The starting design is a 65-residue minibinder whose two helices lie against the strands and loops of a bacterial target, the UPF0235 protein PYK22_02416.

Target sequence: MIRFTERAGDLLFEVRVVPRAARSRIVGEQAGALRVQLAAPPVDGAANEELVRVLAEALGVSPSAIEIVRGEKSRVKQIRVRGFDGGEKLQRLAASNARR

Starting design: SKERRMISKIIDTLFKIQDKVADAEDYLLERQAREGSEEIQEMIEILYEISSILFDMKVELIALL

Modelled complex:
């Protein structure tokens, strides 16, 4: 189960980045956080931009709706999705294996 | 402000703690996959509870910024 909370119409949750993967993709859940593989180290600005793109596509929202609130230089990152109340969509994404 | 800087430092510390907890979780999950024991599972569940507390603290403190 992904740990999340809703605040002022926004969804807040955490991602754990698995760096130096062959390609960027969502791979499930670990310890209440969404587990995401990235092709770059988790502390690179380009890797953070790729993370936003991967999440936006998976959640069906604009990249501009996604913010890395804190943890930009950490493999555990806190994510805000603005105007999004889809906690159930987040759980389904983690459970169904984001790979298709 | 001084208060916002103090809050920001506390948040940064919570992320450092979370990184250490995540390292321990990774290690125990790896051992659980190989060995599979109730003791390892109990330790994993304790770390998950700590991660939940850390998550709640980060959310509340960030909301103050």
């Amino acid at each position: 189960m992904i740990r999340f909370t809703e605040r002022a119409g926004d969804l807040l949750f955490e991602v754990r980045v698995v760096p130096r993967a062959a390609r960027s993709r969502i791979v499930g859940e670990q310890a209440g956080a969404l587990r995401v593989q990235l092709a770059a180290p988790p502390v690179d600005g380009a890797a953070n931009e790729e993370l936003v793109r991967v999440l936006a596509e998976a959640l069906g929202v604009s990249p501009s709706a996604i913010e890395i609130v804190r943890g930009e230089k950490s493999r555990v990152k806190q994510i805000r999705v603005r105007g999004f109340d889809g906690g159930e969509k987040l759980q389904r994404l983690a459970a169904s294996n984001a790979r298709r | 402000s001084k208060e916002r800087r103090m809050i920001s430092k506390i948040i940064d510390t919570l992320f450092k703690i979370q990184d250490k907890v995540a390292d321990a979780e990774d290690y125990l999950l790896e051992r659980q996959a190989r060995e599979g024991s109730e003791e390892i599972q109990e330790m994993i569940e304790i770390l998950y509870e700590i991660s939940s507390i850390l998550f709640d603290m980060k959310v509340e403190l960030i909301a103050l910024l």

On binder helix 1, Phe15 rests against target Arg70, Gly71, Val76 and Lys77, while acidic side chains pair with target Arg16, Arg70 and Arg75. On helix 2, Phe55 lies against target Arg3, Phe4, Phe13 and Glu14, and binder Lys58 and Glu60 form salt bridges. All structures here, and all verdicts on whether a mutation helps, harms or preserves binding, are computed rather than measured.

## Position 22

Q: What does tyrosine in place of Ala22 do on helix 1?

A: It is predicted to stabilize the complex, and this candidate becomes the running best. Alanine offered only a backbone hydrogen bond to target Arg75. Tyrosine hydrogen-bonds to target Glu14 and contacts Arg16, Gln30, Ala31, Ala33 and Val76, probably filling space that a methyl group leaves empty. Nearby salt bridges also rearrange.

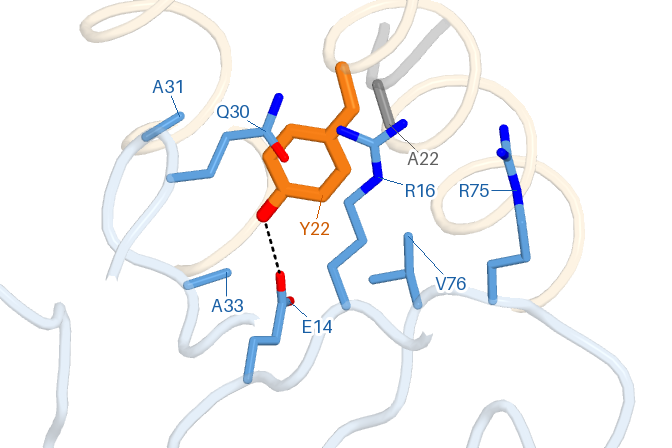
Tyrosine (new, orange) in place of Ala22 (old, gray), with target residues in blue, including Glu14, Arg16 and Val76. Dashes in these pictures mark polar contacts in a single prediction; the text follows the consensus of the predictions, so the two can differ.

## Position 29

Q: How does glutamate in place of Leu29, further along helix 1, fare?

A: It is expected to reduce affinity, so leucine stays. Leucine has no stable target contact in the running best, and glutamate only grazes target Gln30, so their contacts do little to explain the loss.

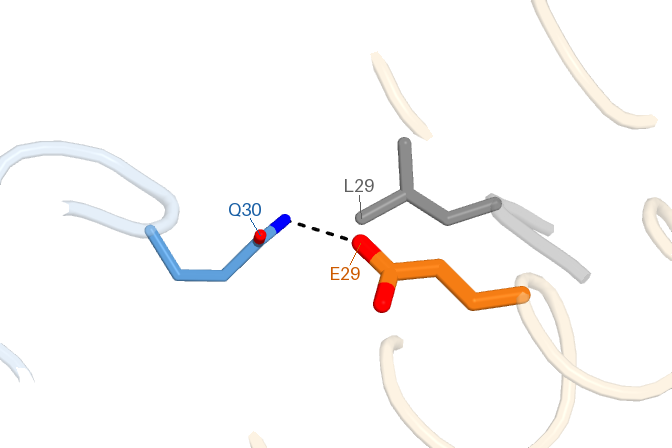
Glutamate in place of Leu29, with target Gln30.

## Position 60

Q: What follows from leucine in place of Glu60 on helix 2?

A: The mutation is predicted to destabilize the complex greatly and is dropped. Glutamate pairs with target Arg7, whereas uncharged leucine finds no lasting partner. Binder Asp12 also loses its salt bridge to target Arg70, so the damage may extend beyond one charge pair.

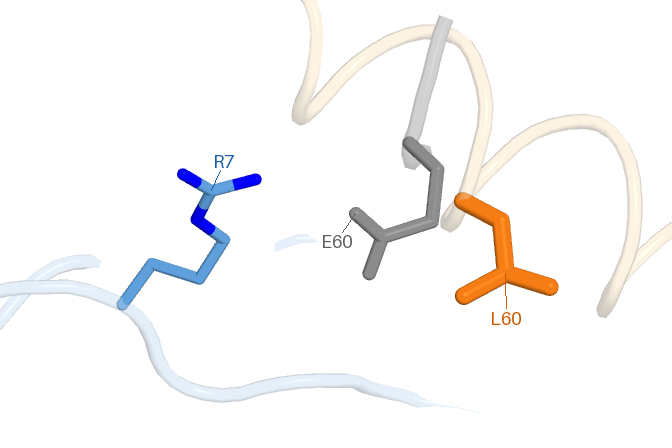
Leucine in place of Glu60, with target Arg7.

## Positions 22, 52 and 55

Q: What about phenylalanine in place of Tyr22, aspartate in place of Ser52 and tyrosine in place of Phe55 together?

A: This candidate is expected to reduce affinity sharply and is set aside. It yields no reliable bound structure. It removes the hydroxyl that bonds to target Glu14 and alters two helix 2 residues touching target Arg3, but no single mutation can be blamed.

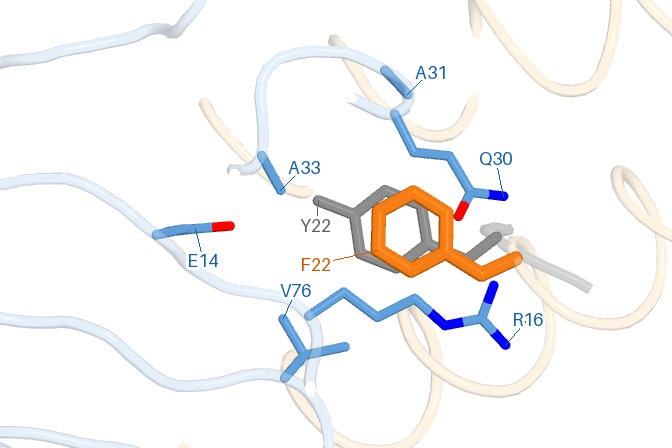
Phenylalanine in place of Tyr22, with target residues including Glu14, Arg16 and Val76.

## Position 48

Q: What happens with glutamate in place of Tyr48 on helix 2?

A: Predicted affinity is about the same, and the running best stands. A backbone hydrogen bond to target Arg3 goes, but glutamate still leans on target Ala31, suggesting that the ring is dispensable.

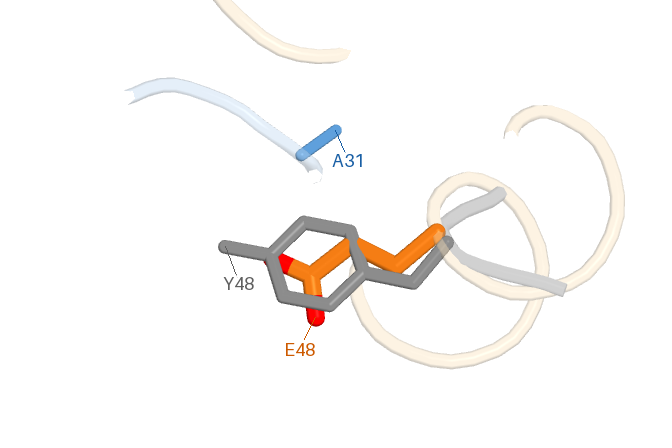
Glutamate in place of Tyr48, with target Ala31.

## Position 51

Q: How does the complex respond to asparagine in place of Ser51 on helix 2?

A: It is predicted to be strongly destabilized, so serine remains. Serine just brushes target Arg3 and Ala31. Asparagine sits against Ala31, and binder Tyr22 loses its hydrogen bond to target Glu14. A larger side chain here may nudge the helices out of position.

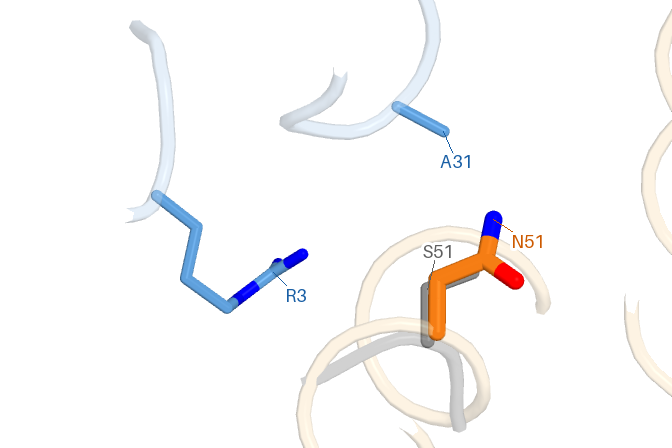
Asparagine in place of Ser51, with target Arg3 and Ala31.

## Position 18

Q: What is the effect of serine in place of Gln18 on helix 1?

A: It is expected to enhance affinity and joins Tyr22 in the running best. Both side chains touch target Val76, but binder Asp19 now gains a salt bridge to target Arg16. The smaller residue may let this stretch of helix settle more favorably.

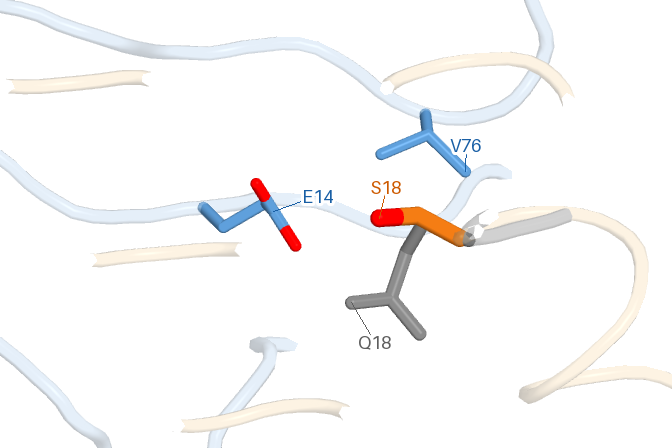
Serine in place of Gln18, with target Glu14 and Val76.

## Position 19

Q: And glutamate in place of neighboring Asp19?

A: The complex is predicted to be about as stable, and aspartate is retained. Glutamate keeps the contact with target Val76 but trades salt bridges to target Arg16 and Arg75 for hydrogen bonds to Ser74 and the Arg75 backbone. The exchange appears roughly even.

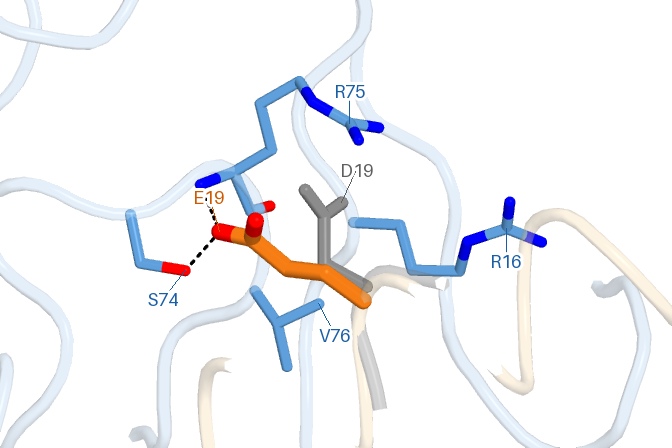
Glutamate in place of Asp19, with target Arg16, Ser74, Arg75 and Val76.

## Positions 12, 25 and 51

Q: What comes of combining glutamine in place of Asp12, leucine in place of Glu25 and aspartate in place of Ser51?

A: Together they are predicted to destabilize the complex severely, and the candidate is discarded. No dependable binding arrangement emerges. Beforehand, Asp12 paired with target Arg70, Glu25 hydrogen-bonded to the backbone of target Ala31, and Ser51 lay near that same alanine. Any of these sites could contribute.

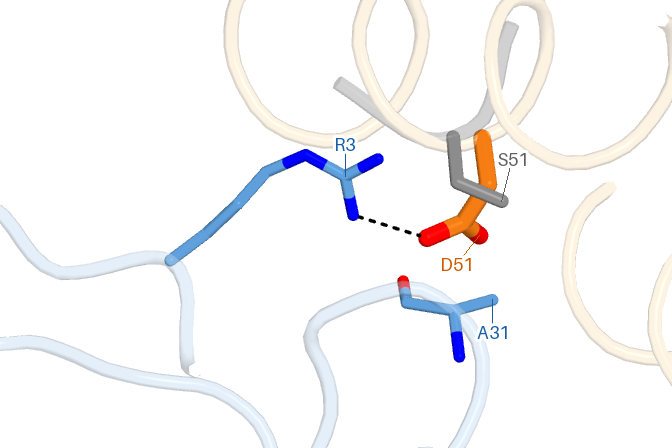
Aspartate in place of Ser51, one of the combined mutations, with target Arg3 and Ala31.

## Position 51 alone

Q: What does aspartate in place of Ser51 do by itself?

A: It is expected to reduce affinity, though less than the triple mutation, and is not kept. Like serine, aspartate only skims target Arg3 and Ala31, but binder Asp19 loses its bridge to target Arg16. Since neutral asparagine also fares poorly, size may matter more than charge.

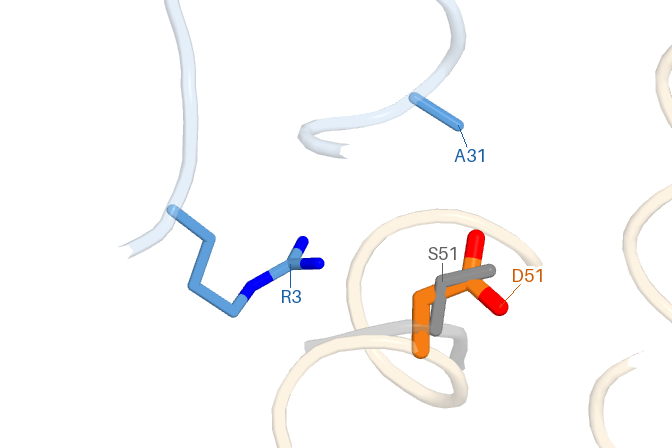
Aspartate in place of Ser51, with target Arg3 and Ala31.

## Position 58

Q: How does tyrosine in place of Lys58 on helix 2 turn out?

A: A large drop in affinity is predicted, so lysine stays. Lysine forms a salt bridge with target Glu14, while the tyrosine candidate cannot be placed with confidence. Lost charge and added bulk are both plausible causes.

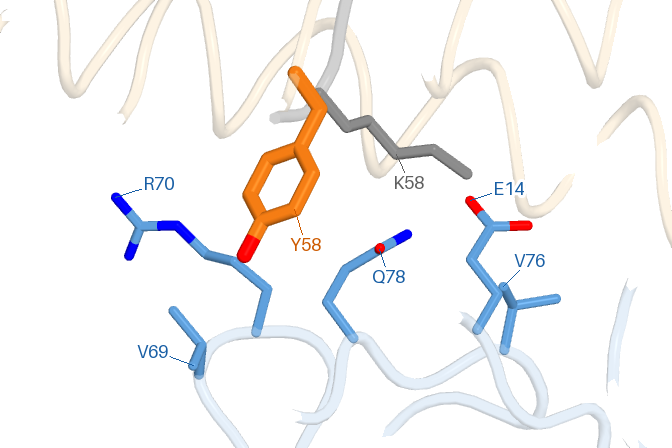
Tyrosine in place of Lys58, with target residues including Glu14, Arg70 and Gln78.

## Position 19 again

Q: What happens with leucine in place of Asp19?

A: It is predicted to destabilize the complex and is not carried forward. Leucine touches target Arg75 and Val76 but cannot replace aspartate's salt bridges. Given that glutamate is tolerated, this site seems to favor an acidic group able to make either salt bridges or hydrogen bonds.

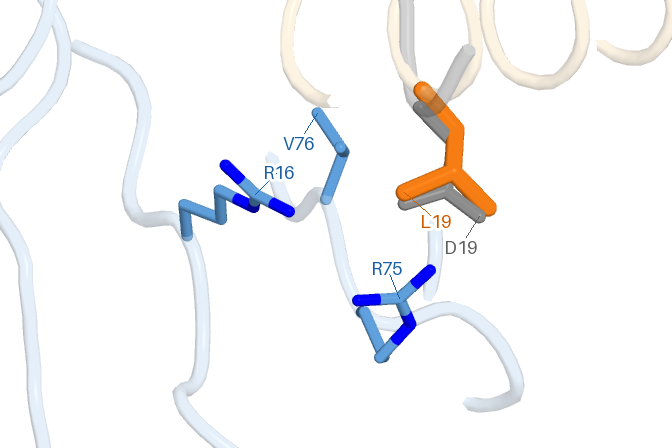
Leucine in place of Asp19, with target Arg16, Arg75 and Val76.

## Position 18 again

Q: What about leucine in place of Ser18?

A: This mutation is expected to reduce affinity greatly, leaving the running best unchanged. Serine sits against target Val76, whereas leucine gives no trustworthy model of the complex. Serine outperforms both glutamine and leucine, which suggests that room is limited.

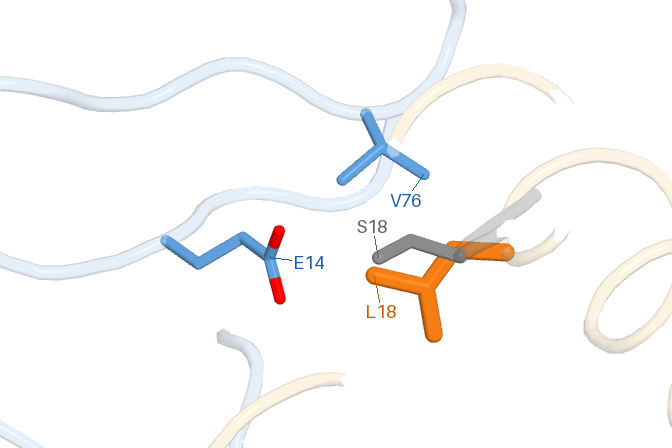
Leucine in place of Ser18, with target Glu14 and Val76.

## Positions 25, 48 and 55

Q: How do leucine in place of Glu25, lysine in place of Tyr48 and tryptophan in place of Phe55 fare together?

A: They are predicted to stabilize the complex, and all three enter the running best. Tryptophan keeps contact with target Arg3, Phe13 and Glu14, and exchanges Phe4 and Thr5 for Leu12 and Gln78. Lysine still touches target Ala31, while leucine gives up the hydrogen bond to that residue's backbone. Binder Ser51 now bonds to that backbone and to target Arg3. The broader ring or the new bonds may help, but the credit cannot be divided.

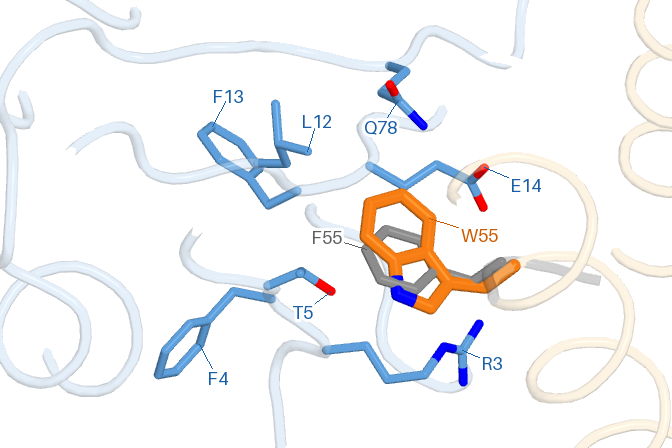
Tryptophan in place of Phe55, with target residues including Arg3, Leu12, Phe13 and Gln78.

## Position 55

Q: What does tyrosine in place of Trp55 do?

A: It is expected to leave affinity roughly unchanged, and tryptophan stays. Tyrosine still lies against target Arg3 and Glu14, and hydrogen-bonds to Thr5 and the backbones of Thr5 and Leu12. These polar contacts may offset the narrower packing.

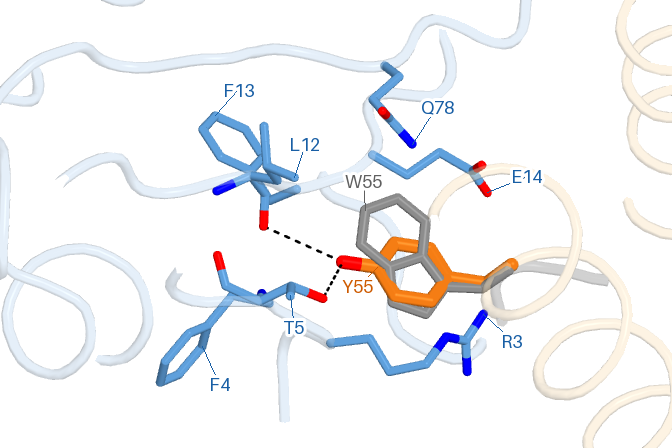
Tyrosine in place of Trp55, with target residues including Arg3, Thr5, Leu12 and Glu14.

## Position 11

Q: What is the effect of tyrosine in place of Ile11 on helix 1?

A: It is predicted to destabilize the complex strongly and is rejected. Tyrosine keeps isoleucine's contact with target Arg70 and adds a hydrogen bond to target Gln78. However, binder Ser8 loses its backbone bond to target Arg70, binder Ser18 leaves target Val76, and binder Asp19 loses its bridge to target Arg75. The bulky ring may shift the helix.

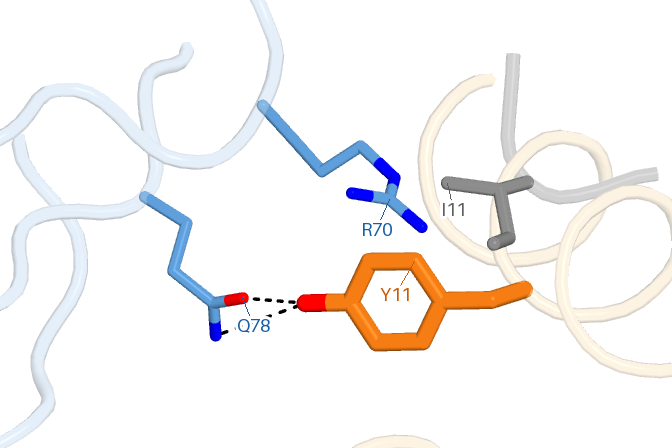
Tyrosine in place of Ile11, with target Arg70 and Gln78.

## What the target favors

The best design overall carries Ser18, Tyr22, Leu25, Lys48 and Trp55. Its interface is confidently modelled, and it is predicted to bind far better than the start.

Final design: SKERRMISKIIDTLFKISDKVYDALDYLLERQAREGSEEIQEMIEILKEISSILWDMKVELIALL

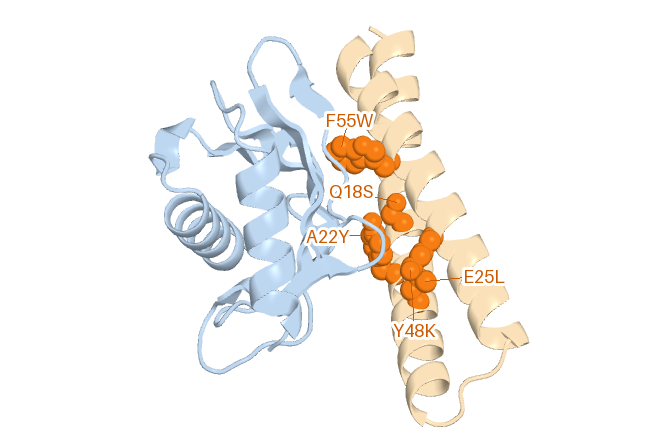
The whole final complex, with the target pale blue, the binder pale orange and side chains that differ from the start as orange spheres.

The predictions favor aromatic residues on both binder helices: tyrosine at 22, reaching target Glu14, and tryptophan or tyrosine at 55. Binder Phe15 also packs against the target, though no candidate tests it.

They also favor complementary charges on this arginine-rich surface. Binder Asp12 meets target Arg70, binder Asp19 and Asp23 meet target Arg16 and Arg75, binder Asp26 meets target Arg16 and Arg35, and binder Glu60 meets target Arg7. Binder Lys58 supplies a positive partner for target Glu14.

Small serines are preferred at binder positions 18 and 51, while position 48 is more permissive. The predictions argue against enlarging those serines, putting tyrosine at 11 or 58, or replacing the acids at 19 and 60 with leucine.